Minibinder mutations against a Dyadobacter sigma factor sensor

The target is the sensor of an ECF-type sigma factor from an unclassified Dyadobacter, possibly just one domain of it.

Target: MILSFGQTDASGQSQMSAERQKLSDIKISIISNRLNLSPEQSIRFWPVYNEYSAKRRGIHKEIRQIINYKKSPEVSDVKSSEDIIRVHQLKQNELDLDKKYQQRFLDIISANQLGELYMAETEYSKMLLERLKK

Starting binder: EEEEEEEIRRIKRKIRRALKRFFKENGDLDKDDLEYLLAAIDSADDPRDLISYFQDVFDDEQVFAFLSKIKE

Predicted structure:
């Protein structure tokens, strides 16, 4: 079993802090084990998953910027209506992103494996929560 | 019940302080996101339920760095 080739490691140069590396390994381990990813699936899955995650965060940030932009005495009903429409557009974009990446994931993993992804992400979030409680 | 509420308030203060320090130390982070997270902490029944909010704002490396800051 050869796990860790293809990273940017030049020994002694490339490093994440030991703790950053541990957390990254834990996320990979939780998701890979829950989905039962083969090594071949894993190599193809992670770039797509990371790309999806970054794009989703970007959409959420745009929504937050609109919602948190508020409370100028000068904000008109017209501006508020435009903001509502933009938020709805961004929510539609998120749905479209989800559907697009569903197809991308299904090129790599089975539908049963994709169904497990939600629970795997929940498991990882619980681990982060436990770290926060300490 | 009252002991739990006091603990929640202590946790909120700890998380708020760590969050402000984290954003101050990482000046390239968006101040609007700090305001968003602080508001979420203030209105939460238990700020520990907000881990998904932190994951939405931060990438994985940032989440890790932030959680380490709380321990300080």
């Amino acid at each position: 079993m050869i796990l860790s080739f293809g990273q940017t490691d030049a020994s002694g140069q490339s490093q994440m802090s030991a703790e950053r590396q541990k957390l990254s390994d834990i996320k990979i381990s939780i998701i890979s084990n829950r989905l039962n990813l083969s090594p071949e699936q894993s190599i193809r899955f992670w770039p797509v998953y990371n790309e999806y995650s970054a794009k989703r965060r970007g959409i959420h940030k745009e929504i937050r910027q609109i919602i948190n932009y508020k409370k100028s005495p000068e904000v008109s009903d017209v501006k508020s209506s435009e903001d509502i429409i933009r938020v709805h557009q961004l929510k539609q974009n998120e749905l479209d992103l989800d559907k697009k990446y569903q197809q991308r994931f299904l090129d790599i993993i089975s539908a049963n494996q994709l169904g497990e992804l939600y629970m795997a992400e929940t498991e990882y979030s619980k681990m982060l929560l436990e770290r926060l409680k300490k | 019940e009252e002991e739990e509420e006091e603990e929640i308030r202590r946790i909120k203060r700890k998380i708020r302080r760590a969050l402000k320090r984290f954003f101050k130390e990482n000046g390239d982070l968006d101040k609007d996101d700090l305001e968003y997270l602080l508001a979420a902490i203030d209105s939460a029944d238990d700020p520990r339920d907000l881990i998904s909010y932190f994951q939405d704002v931060f990438d994985d490396e940032q989440v890790f760095a932030f959680l380490s800051k709380i321990k300080e």

All structures and binding changes here are computer predictions, not lab measurements.

1. The first mutant combines D56Y and D59E. In the binder's third helix, D56 lies against the target's H60 and hydrogen-bonds to it, while D59, in the next loop, grazes target R57. The predicted effect is strongly negative, and no reliable binding pose emerges. Tyrosine may be a poor substitute for a small acid facing this basic patch, though the two mutations can't be separated.

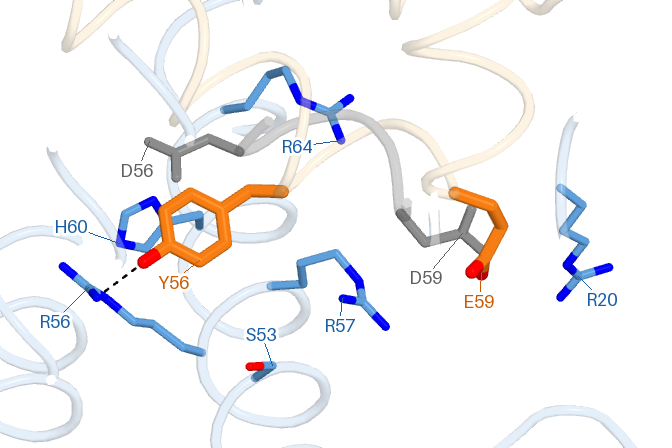
D56Y and D59E near target R57, H60 and R64, with old side chains gray, new ones orange and target residues blue. Dashes in these pictures mark polar contacts in a single prediction; the text counts only contacts that most of the models share.

2. Again from the starting design, F58L is paired with D59E. Both loop residues only brush target R57. Here the predicted effect is negative, with the binder's placement uncertain. Such faint contacts don't explain the loss, although the loop's shape could matter.

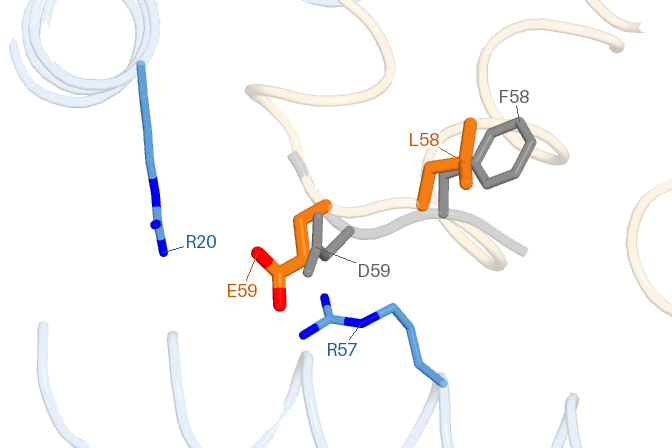
F58L and D59E with target R20 and R57.

3. Next come Q55K and F58E. Q55, in helix 3, hydrogen-bonds to target S125 and rests on L128, while F58 has little contact. The pair has a strongly negative predicted effect and yields no trustworthy complex. Lysine may fit badly beside a leucine, or losing the aromatic ring at 58 may unsettle the binder's fold.

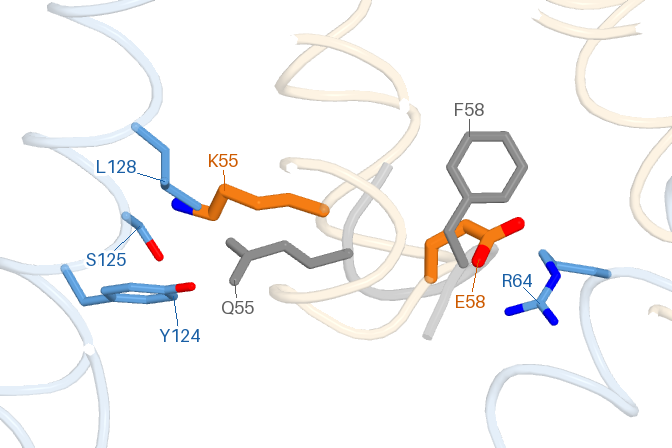
Q55K and F58E with target R64, Y124, S125 and L128.

4. D33F and S68Y introduce aromatics. D33, in helix 2, forms salt bridges with target K61 and R64, and S68, in helix 4, just reaches E19. The predicted effect is strongly negative, leaving no dependable pose. Phenylalanine can't pair with those positive charges, a plausible cause, but the tyrosine may contribute.

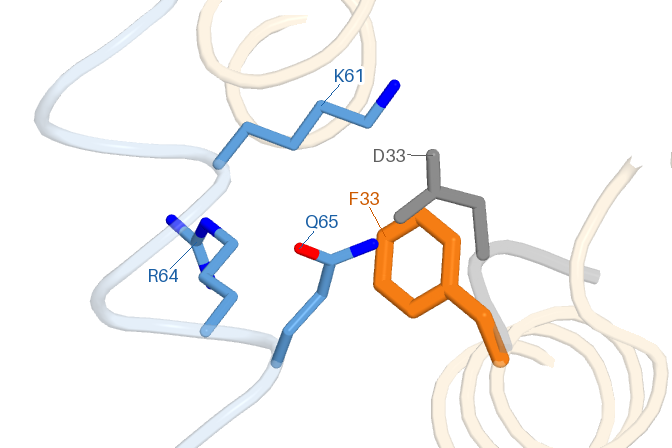
D33F beside target K61, R64 and Q65.

5. This mutant carries I15Q, Y36A and R48A. I15, in helix 1, grazes target L132, Y36 in helix 2 leans on R64 and N68, and R48 in helix 3 lies on L129. The predicted effect is positive, making this the best design so far. The binder shifts: Q15 meets L132, I51 reaches L129, and Y53 takes over contact with R64 and N68. Neither alanine touches much, and the D30–K61 and D33–R64 salt bridges (binder residue first) disappear. Trimming long side chains may let helix 3 seat better, though no mutation is isolated.

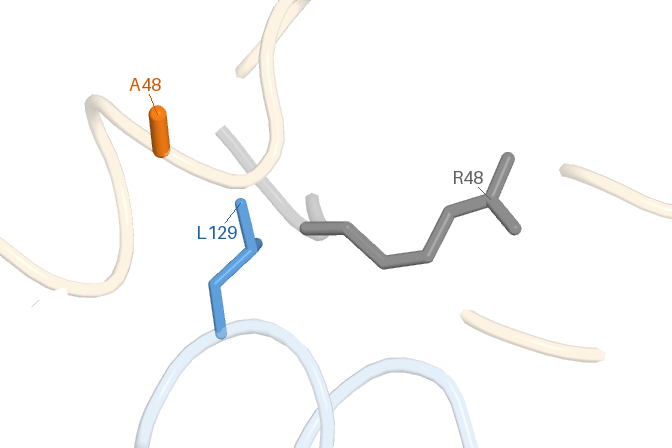
R48A and target L129, with the old binder laid onto the new pose.

6. On that new background come D56Y and F64E. D56 now adds a salt bridge with target R64 to its H60 contacts, and F64, in helix 4, sits against L23, Y124, M127 and L128. The predicted effect is strongly negative, with no credible pose. A charge pair and a hydrophobic contact go at once, so either could be responsible.

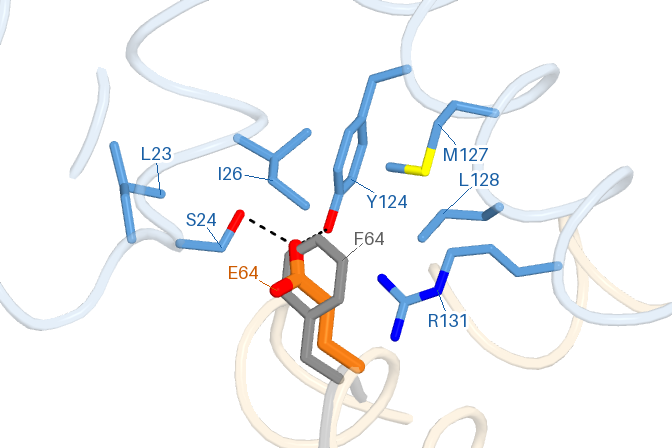
F64E among target L23, S24, Y124, M127, L128 and R131.

7. V63I and S68I both alter helix 4, where V63 touches target L128 and S68 skims L23. The predicted effect is neutral, so neither is kept. I63 still meets L128, and I68 gains M16, E19 and R20, while binder F64 leaves M127. The added contact may merely offset what is rearranged.

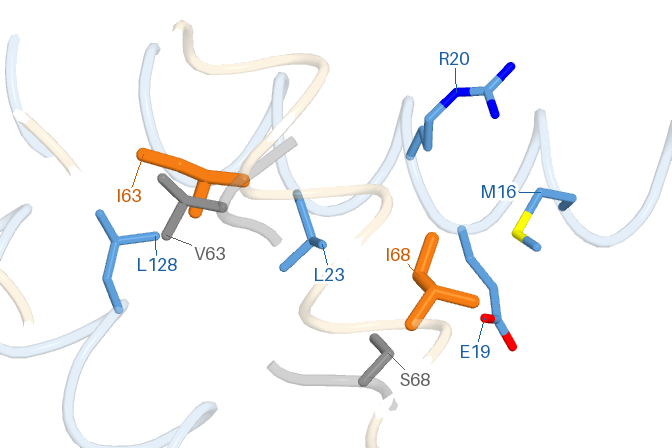
V63I and S68I with target M16, E19, R20, L23 and L128.

8. K24R is combined with D56Y and F64E. K24, in helix 1, has no lasting target contact, while D56 holds H60 and R64 and F64 covers the patch around Y124. The predicted effect is strongly negative, again without a reliable pose. This echoes mutant 6, and a conservative swap away from the interface apparently can't compensate.

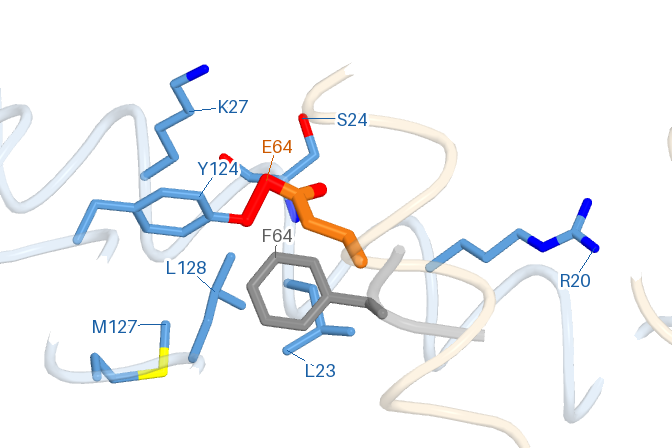
F64E with target L23, S24, K27, Y124, M127 and L128.

9. Now take K14R, Q55Y and D56N. K14, in helix 1, brushes target K134, Q55 bonds to S125, and D56 engages H60 and R64. Together their predicted effect is strongly negative, and the docking is uncertain. Asparagine keeps aspartate's size but loses its charge, while tyrosine may crowd the S125 site. Either could weaken helix 3's hold.

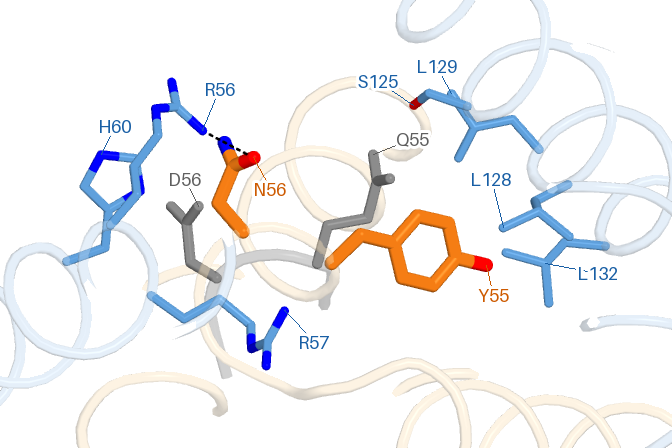
Q55Y and D56N with target R57, H60, S125 and L128.

10. Q15V and Y53A change residues that touch different target helices: Q15 contacts L132, while Y53, in helix 3, lies on R64 and N68 and hydrogen-bonds to the latter. The predicted effect is strongly positive, and this becomes the best design so far. Both new residues make only light contact. However, binder I11 now reaches L132, and D33 rests on K61 and hydrogen-bonds to Q65, although D60 loses target Y124. Less bulk probably lets neighboring residues settle in, but the credit belongs to the pair.

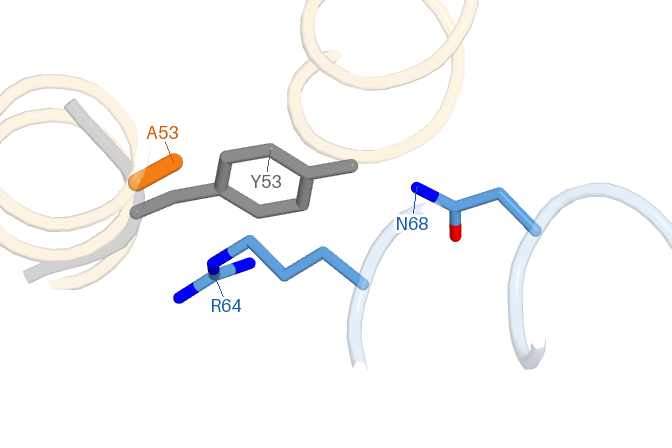
Y53A opposite target R64 and N68.

11. P47Y, D56S and V57F all fall in helix 3. P47 touches target K133, D56 engages H60 and R64, and V57 lies against K61. For this trio the predicted effect is strongly negative. Y47 adds L129, F57 adds R64 and Q65, and S56 trades the R64 salt bridge for a hydrogen bond. Meanwhile binder L50 and I51 lose L132, and L67 loses L128. The rings may pry the hydrophobic surfaces apart.

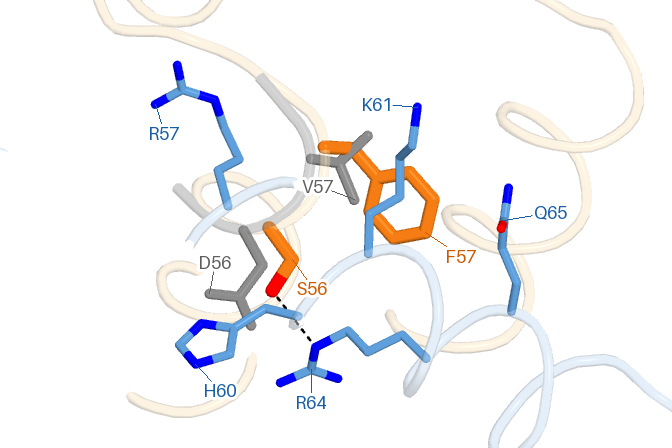
D56S and V57F with target H60, K61, R64 and Q65.

12. The next mutant has V57A, D59E and D60V. V57 contacts target K61, D59 skims R57, and D60, at the start of helix 4, forms a salt bridge with K27. The predicted effect is strongly negative, and no convincing pose is found. Losing the K27 pairing is a reasonable suspect, especially as aspartate also suits a helix start better than valine.

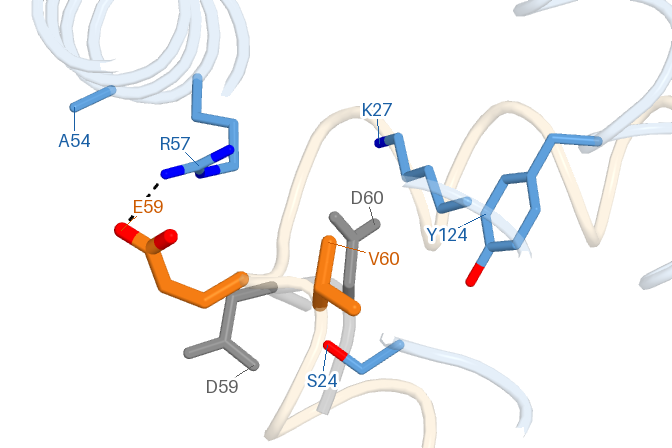
D60V and D59E with target S24, K27, R57 and Y124.

13. E3P goes in with F64E. E3, near the binder's N-terminus, makes no steady contact, and F64 now lies against target E19 and L23. A positive predicted effect makes this the best design so far. P3 stays off the interface, but E64 hydrogen-bonds to S24 and Y124, packs against Y124, and has a backbone-mediated hydrogen bond with R131. Binder D60 regains Y124, and E61 meets K22. Glutamate probably suits these polar partners, though proline could contribute. Mutants 6 and 8 may have suffered from D56Y or from their earlier background.

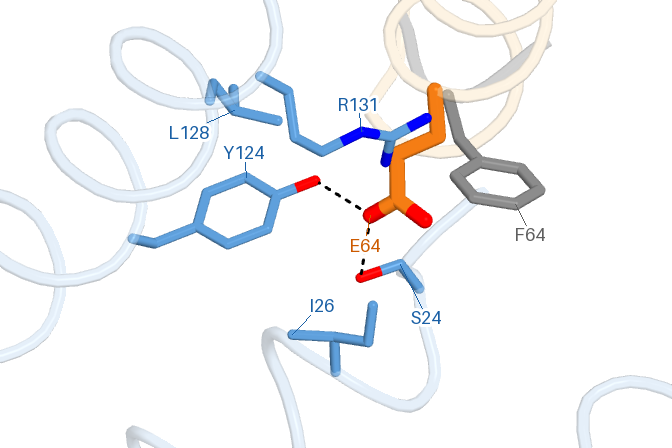
F64E with target S24, Y124, L128 and R131, the old binder laid onto the new pose.

14. Building on that design, D46S changes a loop residue with no steady contact, and D56W replaces the partner of target H60 and R64. The predicted effect comes out negative. S46 remains uninvolved, while W56 spreads over H60, I63 and R64 and makes a backbone-mediated hydrogen bond with R64. The extra surface apparently doesn't repay the lost salt bridge and H60 hydrogen bond.

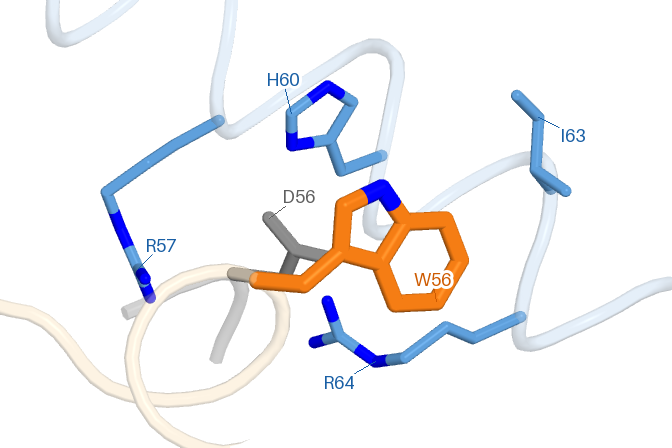
D56W with target R57, H60, I63 and R64.

15. Here the mutations are D56Y, E61A and S68N. D56 holds target H60 and R64. In helix 4, E61 touches K22 and shares a backbone hydrogen bond with it, and S68 bonds to R131. The predicted effect is negative. A61 and N68 preserve those interactions, whereas Y56 lies on H60 and R64 without bonding to either. That makes position 56 the likeliest cause.

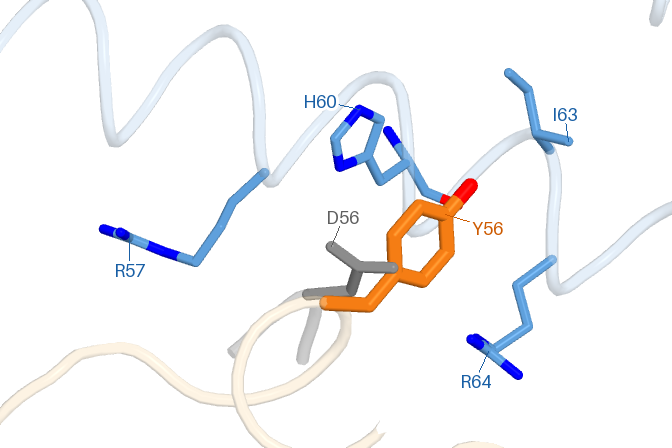
D56Y with target R57, H60, I63 and R64.

16. F58N accompanies L67F. F58 grazes target R57, and L67, in helix 4, nestles against L128, R131 and L132. Their predicted effect is strongly negative. N58 still hardly touches R57, and F67 adds L23, but the binder shifts, losing the D56 hydrogen bond to H60 and the P47 contact with K133. The larger side chain may overfill its site, or F58 may be needed for the fold.

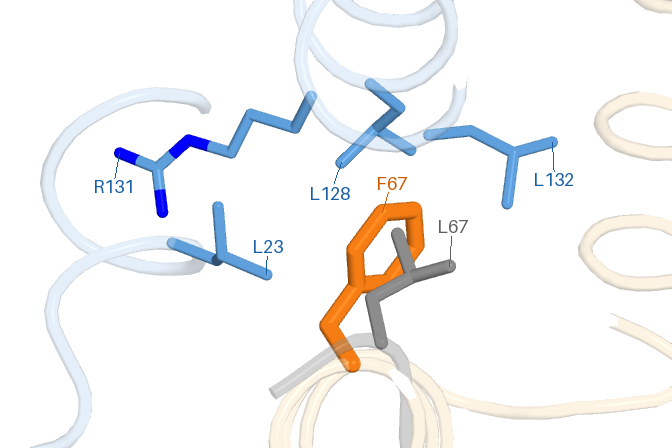
L67F with target L23, L128, R131 and L132.

17. D59E is tried with E61A. Both original residues touch target K22, E61 also through a backbone hydrogen bond. The predicted effect is neutral, so the best design so far stands. E59 turns to R57, and A61 only skims Q21, K22 and L23. These K22 contacts seem dispensable, which also suggests that D59E's partners caused the losses in mutants 1, 2 and 12.

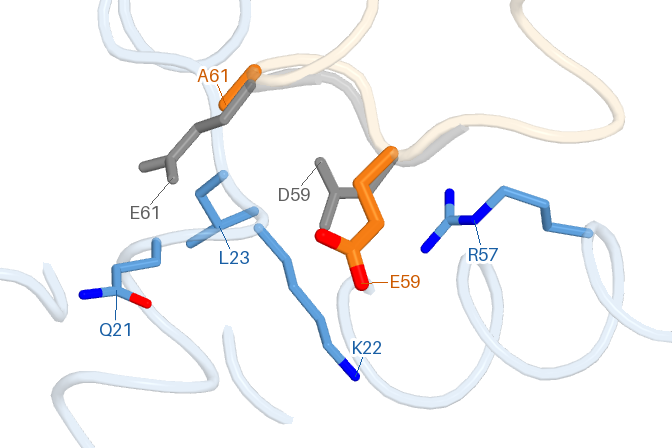
D59E and E61A with target Q21, K22, L23 and R57.

The overall best is mutant 13, which carries E3P, I15V, Y36A, R48A, Y53A and F64E. Its modelled interface is confident, and its predicted binding is far better than the starting design's.

Final binder: EEPEEEEIRRIKRKVRRALKRFFKENGDLDKDDLEALLAAIDSADDPADLISAFQDVFDDEQVEAFLSKIKE

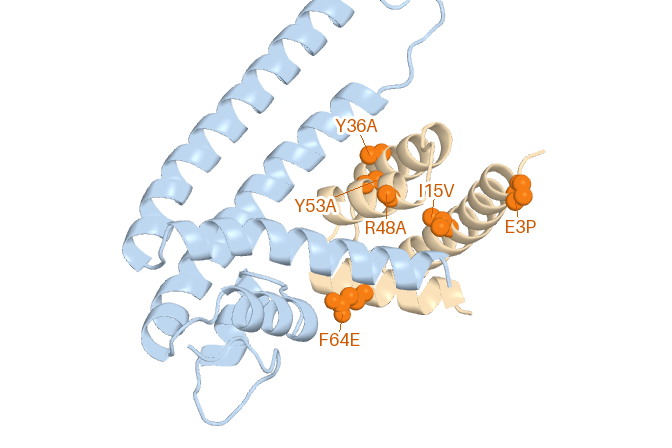
The final complex, target pale blue and binder pale orange, with side chains that differ from the start as orange spheres.

The predictions favor a binder that covers the target's L128, L129 and L132 with aliphatic side chains, here I11, L50, I51, V63 and L67, and supplies polar partners nearby. That means acids at binder position 56 for H60 and R64, at 33 for K61 and at 60 for K27, plus glutamine at 55 for S125. Position 56 has the most evidence, since every mutant replacing its aspartate fares worse, though always with other mutations present. In the final background, glutamate at 64 is favored for S24 and Y124.

The predictions also favor small residues at 36, 48 and 53, while 59 and 61 look tolerant. They argue against removing the key acids, replacing F58, or adding aromatic bulk at 33, 47, 55, 56, 57 or 67, even where a larger side chain touches more of the target.